# Mutating a nanobody against a type 11 methyltransferase

The starting design is a 113-residue nanobody (VHH) whose CDR1 and CDR2 loops lie against its target, a type 11 methyltransferase from a Pelagibacteraceae bacterium. All structures and outcomes here come from computer modelling, not from laboratory measurement.

Target sequence: MKNKFSENYQNLIKIYADMHNNGTIWDDAESTFDGKSLKYFFSPIKQIIDLTKSKSLIDFGCGKAKFYFNKIKINKTEYKNVIEFWNIQDYFLYDPGVDKFSTYPNIKMDGVVCIDVIEHIPPEDVINFIDEIFHLAKKFVFIVISCYEAKKQLPDGRNVHISIKNHKEWEKIISKIKVKYPNISPYVICSTNRDGFEGGFTAVS

Starting design: QVQLQESGGGLVQPGGSLRLSCAASGTLISKRRFGWYRQAPGKERELVASIMPFGLTKYAESVEGRFTISRDNVKNTLYLQMNSLKPEDTAMYYCRDLPYDSWGQGTQVTVSS

Predicted starting complex, target first:
């Protein structure tokens, strides 16, 4: 699988690893890509888990994965972590830019979630990247793509959102991939708001 | 252009129920995030409930368990079923098409003895 992705992808992984370790001009190292986006989707993901009767999940592009290791509160109820809230039995955290989560998944799981990742993937790698997400799933994928320019830049001056497409362009890509995975329920959403996590959403699939 | 028309508001006693409707044109409720907001006298508009693509929902803590957001994709209409109404639920209720800044005209809900 490593030879599926371009040298540009590998170079970006190194850049993102540096940003995780050292921070940016916008965020210190602790806050950079800490996985806080996930909180806006705790309940939607729980609903999908229940609907599909899923018991396991891969977080593909998990960042620092803070909610897997810290208490969360939902409607006055405190949970040890998001895994307790979802009431699932197993999970796998993957992010090639984060050393402790950089081991590629060798096992499929019921669901694969990928939130605010694909807009950072080089355009030439996007199809293979999404195909890997579907390949790793047994029941569902939940994908949130930011479909707008970010406020932040990479160290080389590029917008951190290097793959910006509208919902119709993403729908075309997803439609071609999902025919290869007829048993996977795709939940793909285009986020159209610069504030990202509670903004507008358009179905892609 | 997007048009949103709320209806179903009215005067109701505490503990009663109402069902609000929002008829939409120029947009597809099935494909987008829609929400119900409310504005009580002297307060800011607040999100009450939202429905996302694929029927995924979210509720304000103050209404969870009492209010249910739903939609009819054939009629392109959004609903808010409001049960166990309290005087604190008195407000003008609006539907909204996110991310666009499209609002309906609102429908008044008044909960009083």
């Amino acid at each position: 699988m490593k030879n599926k992705f371009s040298e540009n992808y590998q170079n970006l992984i190194k850049i993102y690893a540096d940003m995780h370790n050292n921070g940016t001009i916008w965020d210190d190292a602790e806050s950079t890509f800490d996985g806080k986006s996930l909180k806006y989707f705790f309940s939607p993901i729980k609903q999908i888990i229940d609907l599909t009767k899923s018991k396991s999940l891969i977080d593909f592009g998990c960042g620092k994965a803070k909610f897997y290791f810290n208490k969360i509160k939902i409607n006055k109820t405190e949970y040890k972590n998001v895994i307790e809230f979802w009431n699932i039995q197993d999970y796998f955290l993957y992010d090639p830019g984060v050393d402790k989560f950089s081991t590629y998944p060798n096992i499929k799981m019921d669901g694969v979630v990928c939130i605010d990742v694909i807009e950072h993937i080089p355009p030439e790698d996007v199809i293979n990247f999404i195909d890997e997400i579907f390949h790793l799933a047994k029941k569902f994928v939940f994908i949130v793509i930011s479909c707008y320019e970010a406020k932040k830049q990479l160290p080389d001056g590029r917008n951190v959102h290097i793959s910006i497409k509208n919902h119709k362009e993403w729908e075309k890509i997803i439609s071609k991939i999902k025919v290869k995975y007829p048993n996977i329920s795709p939940y793909v959403i285009c986020s159209t708001n610069r504030d990202g996590f509670e903004g507008g959403f358009t179905a892609v699939s | 252009q997007v048009q949103l028309q709320e209806s179903g508001g009215g005067l109701v006693q505490p503990g009663g129920s109402l069902r609000l409707s929002c008829a939409a044109s120029g947009t597809l409720i099935s494909k987008r995030r829609f929400g119900w907001y409310r504005q009580a006298p002297g307060k800011e508009r607040e999100l009450v409930a939202s429905i996302m693509p694929f029927g995924l929902t979210k509720y304000a803590e103050s209404v969870e368990g009492r209010f249910t957001i739903s939609r009819d994709n054939v009629k392109n209409t959004l609903y808010l079923q409001m049960n166990s109404l309290k005087p604190e639920d008195t407000a003008m209720y609006y539907c909204r098409d996110l991310p666009y800044d499209s609002w309906g005209q609102g429908t008044q809900v008044t909960v009083s003895s």

Residues are numbered sequentially along each chain, not by an antibody scheme. CDR1 forms backbone hydrogen bonds with a target loop at F201 and A203. CDR2 spans that loop, a strand (Y187 to I189) and a helical face (P44, Q47, I48), while the framework reaches the target's N75 and K76. Every mutation is in the binder, and each variant is built from and compared with the baseline, the best design so far.

1. What is the likely effect of P99D with D101N? In CDR3, P99 rests on the target's G200, while D101 has no consistent partner. Likely a loss in binding, so the starting design remains the baseline. The model cannot place the variant confidently. Proline's rigidity may help shape CDR3, but the two mutations cannot be judged separately.

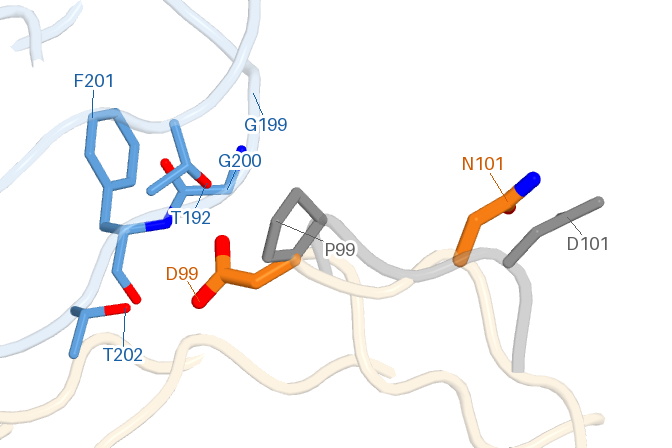
P99D and D101N near the target's G200 and F201, with old side chains in gray, new ones in orange and target residues in blue. The close-ups each come from a single predicted structure, whose polar contacts are dashed; the text counts only contacts that most of the models share.

2. If you tried R32L with R33I, what would you anticipate? In CDR1, R32 hydrogen-bonds to the target's T202, while R33 lies against E198 and F201 and bonds to the backbone of G199 and F201. A decline in predicted binding, with no reliable pose. Neither new side chain can form hydrogen bonds, which may matter beside this loop's exposed polar groups.

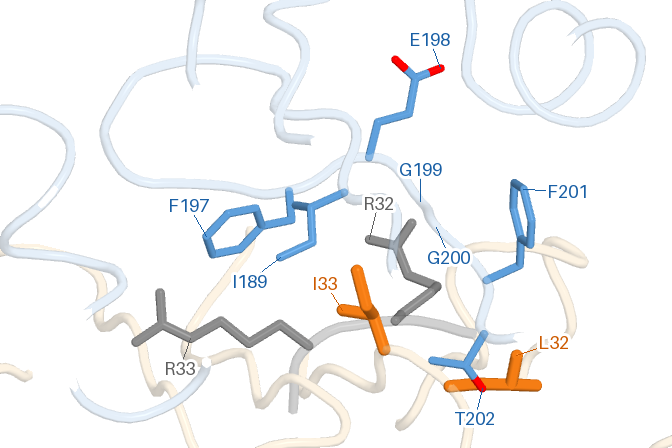
R32L and R33I beside the target's E198 to T202.

3. Is K31Y with L98S a good or bad idea for binding? K31 in CDR1 pairs backbone to backbone with the target's A203, and L98 in CDR3 grazes G200. A bad idea, as predicted binding drops and the placement becomes uncertain. Tyrosine could in principle keep the backbone bond, so the old contacts offer no clear explanation.

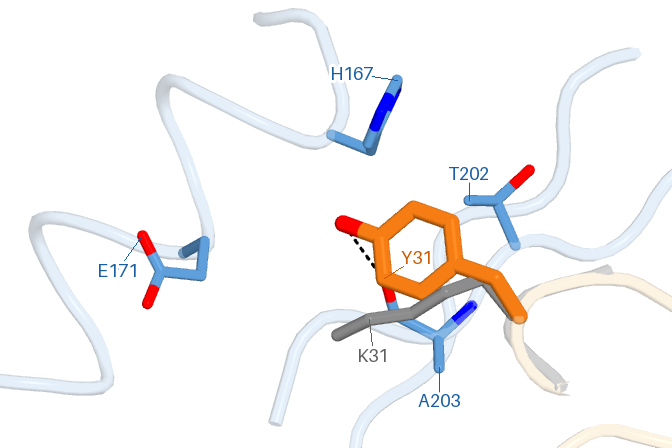
K31Y near the target's H167, E171, T202 and A203.

4. How would you summarise the consequence of K31M with P99D? These positions meet the target at A203 and G200, respectively. Reduced binding is predicted, without a trustworthy pose. Each position has now featured in two unfavorable pairs, but neither has been changed alone.

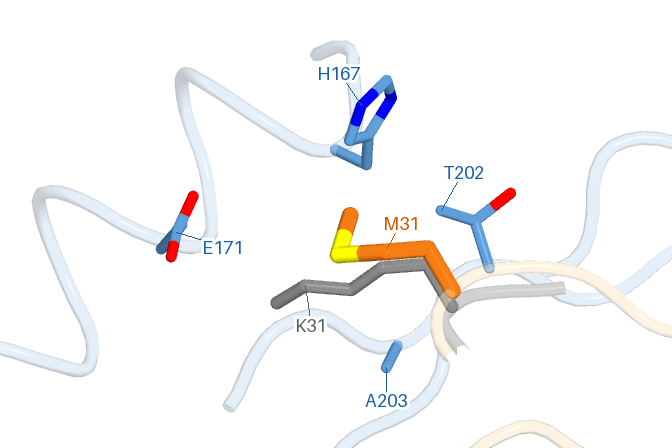
K31M near the target's E171, T202 and A203.

5. Which ranks higher, the baseline or F54S with L56I? In CDR2, F54 lies against the target's Y187, V188, I189, A203 and S205, and L56 against P44, Q47 and I48. The baseline is predicted to bind more strongly, and the variant has no dependable pose. Serine gives up a broad nonpolar surface, plausibly a greater disturbance than exchanging leucine for its isomer.

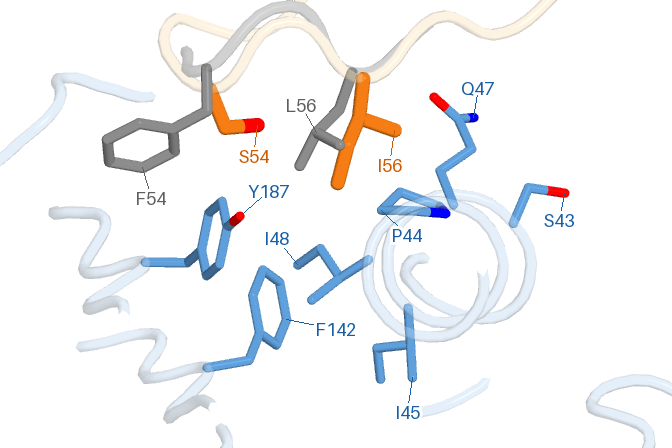
F54S and L56I near the target's P44, Q47, I48 and Y187.

6. Does P53A with D101N hurt binding? P53 in CDR2 nestles against the target's F201, T202 and A203, whereas D101 makes no lasting contact. Yes, it hurts predicted binding and leaves the docking uncertain. The proline ring may both fit this surface and position F54, although D101N could also contribute.

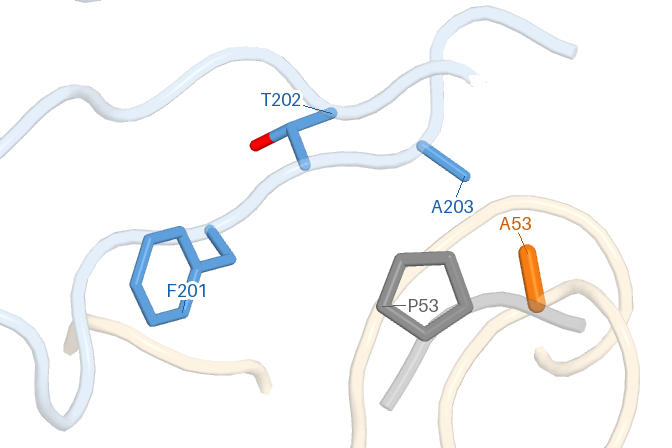
P53A beside the target's F201, T202 and A203.

7. What is the likely effect of F54L alone? The phenylalanine covers the target's Y187 to I189 strand and reaches A203 and S205. Likely weaker binding, and the model settles on no convincing arrangement. Leucine is also hydrophobic, so this single mutation suggests that the site needs the ring's size or flat shape too.

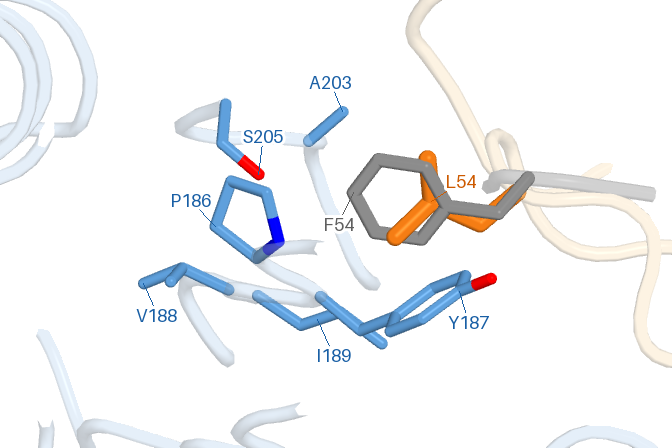
F54L near the target's P186 to I189, A203 and S205.

8. What would you anticipate from F54V? It replaces the same strand-facing ring with a short, branched side chain. A predicted decline in binding, again with an unresolved pose. Valine probably covers too little of the patch.

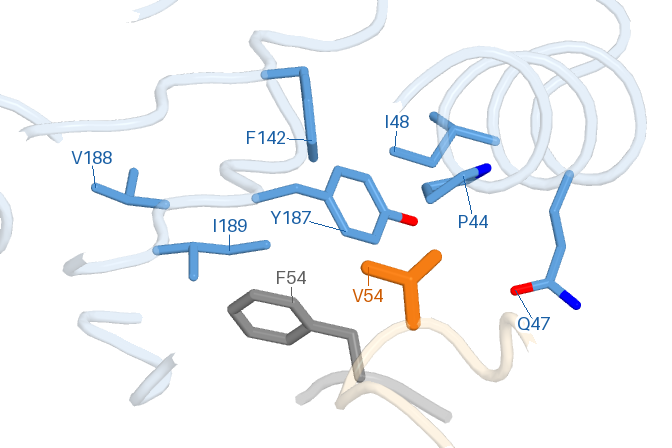
F54V near the target's I48 and Y187 to I189.

9. Is P53K with K58R a good or bad idea? P53 sits on the target's F201 to A203, while K58, also in CDR2, has no regular partner. A bad idea for predicted binding, and no clear pose emerges. K58R preserves charge, so the likelier cause is replacing a compact ring with a long, charged chain, though neither mutation is isolated.

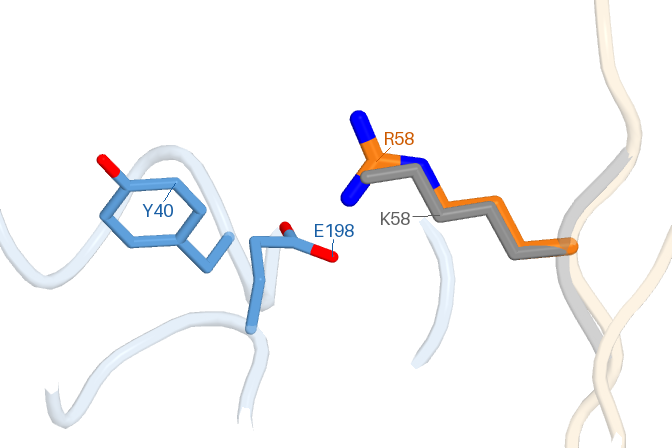
K58R near the target's Y40 and E198.

10. What is the consequence of F54W? This puts a larger aromatic group where phenylalanine meets the target's strand, A203 and S205. Predicted binding is reduced, and the complex cannot be modelled with confidence. Since smaller and larger replacements both lose ground, the site seems to select for phenylalanine's particular shape.

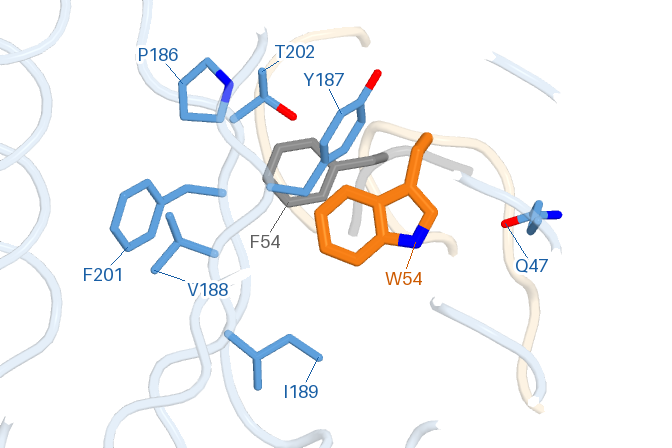
F54W near the target's Y187 to I189, F201 and T202.

11. Which ranks higher, the baseline or R33V? R33 touches the target's E198 and F201 and bonds to the backbone of G199 and F201. The baseline appears stronger in the prediction, and the variant's position is unclear. Valine, like isoleucine earlier, is nonpolar and branches close to the backbone, which may suit this polar loop edge poorly.

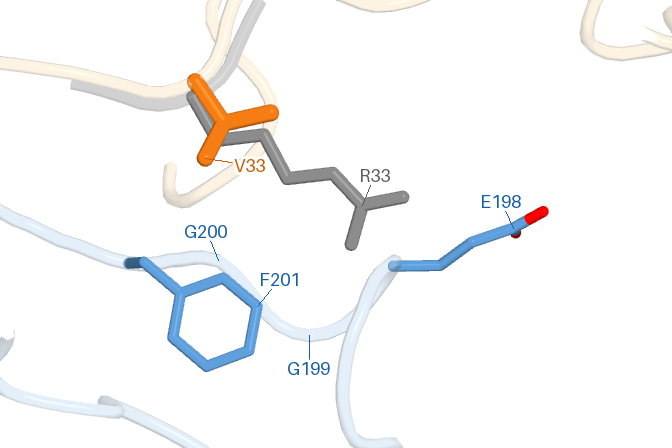
R33V beside the target's E198 to F201.

12. Does R32D with L56I hurt binding? R32 hydrogen-bonds to the target's T202, and L56 contacts P44, Q47 and I48. No, predicted binding improves greatly, and this variant becomes the baseline. D32 keeps a hydrogen bond to T202, suggesting that the position needs polarity more than positive charge. I56 keeps P44 and Q47, and the binder's P99 gains contact with F201. However, the binder's M52 loses F41, T57 loses its bond to Q47, and E61 loses N75. These contacts do not explain so large a gain, and neither mutation can take sole credit.

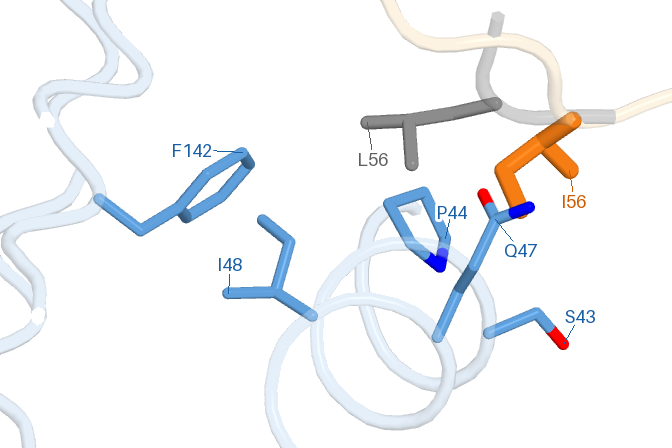
L56I beside the target's P44, Q47 and I48.

13. What is the likely effect of I29V? This CDR1 residue has no steady contact with the target. Likely a gain in binding, and V29 is carried forward with D32 and I56. Valine makes no steady contact either, but the binder's I56 now reaches I48 and T57 regains its backbone bond to Q47, while R33 stops resting on E198. The effect seems indirect, perhaps a small change in how the loops settle.

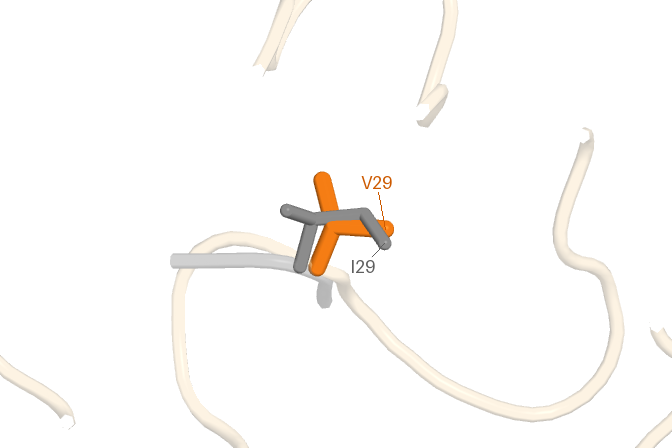
I29V, with no target residue close enough to be drawn.

14. What would you anticipate from P99K with Y100T? In this baseline's CDR3, P99 lies against the target's T192, G200 and F201, and Y100 just brushes H167. A steep decline in predicted binding, so the baseline stands. K99 touches T202 instead, and T100 has no stable partner. The target's E198 also loses its contacts with the binder's Y37 and its salt bridge with R96. Removing the proline may rearrange CDR3, though Y100T could share responsibility.

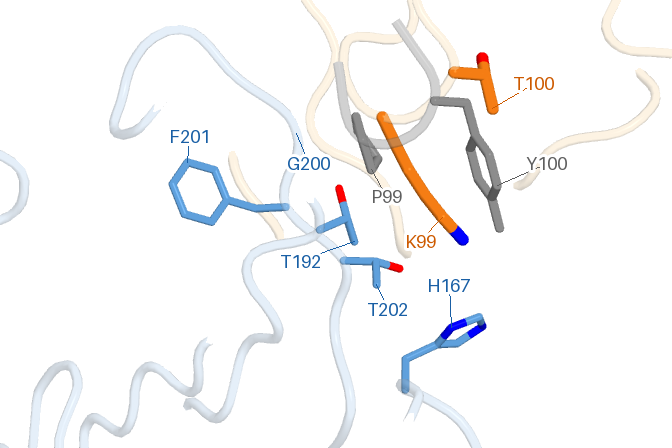
P99K and Y100T near the target's H167, T192 and G200 to T202.

15. Is P53M with L98G a good or bad idea? P53 now contacts the target's I189 as well as F201 to A203, and L98 leans on E198. A bad idea, with predicted binding falling sharply and no credible pose. Both mutations add flexibility, and glycine removes a contacting side chain, so CDR2 and CDR3 may both lose their fit.

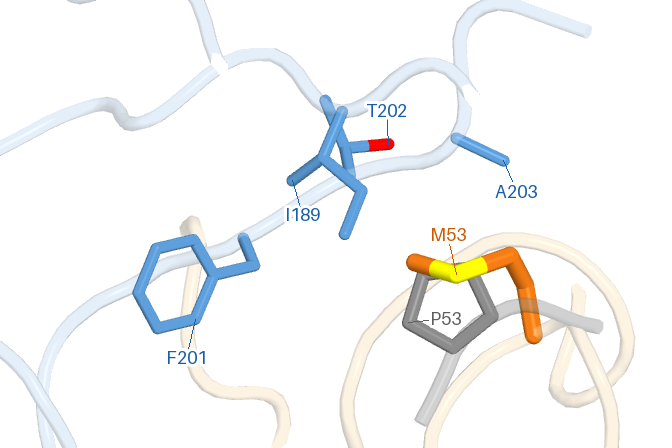
P53M beside the target's I189 and F201 to A203.

16. What is the consequence of R33E with K58I? R33 rests on the target's F201 and bonds to the backbone of F197, G199 and F201, while K58 only skims F197. Enhanced binding is predicted, and both mutations are kept. E33 gives up the bonds to F197 and G199 but retains the packing and backbone pairing with F201, adding a hydrogen bond to that residue's backbone. I58 settles against the target's Y40, a suitable partner for a nonpolar side chain. Either change could drive the gain. The binder's E61 and E64 also engage N75. Y37 loses E198, and R96 trades its salt bridge for a bond to E198's backbone, so those lost contacts seem dispensable.

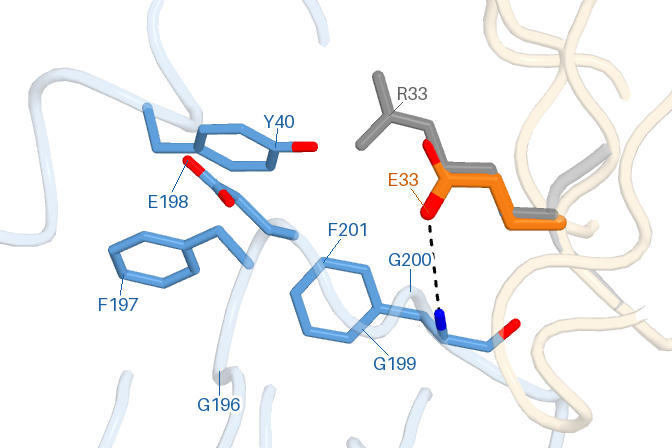
R33E beside the target's F197 to F201.

The best design overall carries I29V, R32D, R33E, L56I and K58I. It has a confidently modelled interface and is predicted to bind far better than the starting design.

Final design: QVQLQESGGGLVQPGGSLRLSCAASGTLVSKDEFGWYRQAPGKERELVASIMPFGITIYAESVEGRFTISRDNVKNTLYLQMNSLKPEDTAMYYCRDLPYDSWGQGTQVTVSS

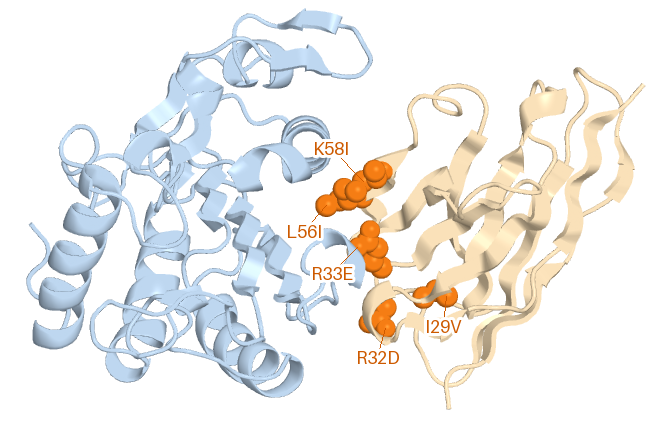
The final complex, with the target in pale blue, the binder in pale orange and side chains that differ from the start as orange spheres.

The predictions favor a binder that pairs with the target's F201 to A203 loop and covers the neighboring nonpolar surfaces. In CDR1, they favor polar side chains at 32 and 33, with aspartate bonding to T202 and glutamate to F201's backbone, and valine over isoleucine at 29. K31 pairs with A203 and, in the final model, forms a salt bridge with the target's E171. In CDR2, the clearest preference is phenylalanine at 54 against the Y187 to I189 strand. Isoleucines at 56 and 58 suit the target's P44, I48 and Y40, although each arrived with another mutation. The binder's prolines at 53 and 99 both rest on F201 and appear worth keeping, though they too were only changed in pairs. The predictions argue against replacing those prolines, placing short branched hydrophobic residues at 33, or making the side chain at 54 either smaller or larger.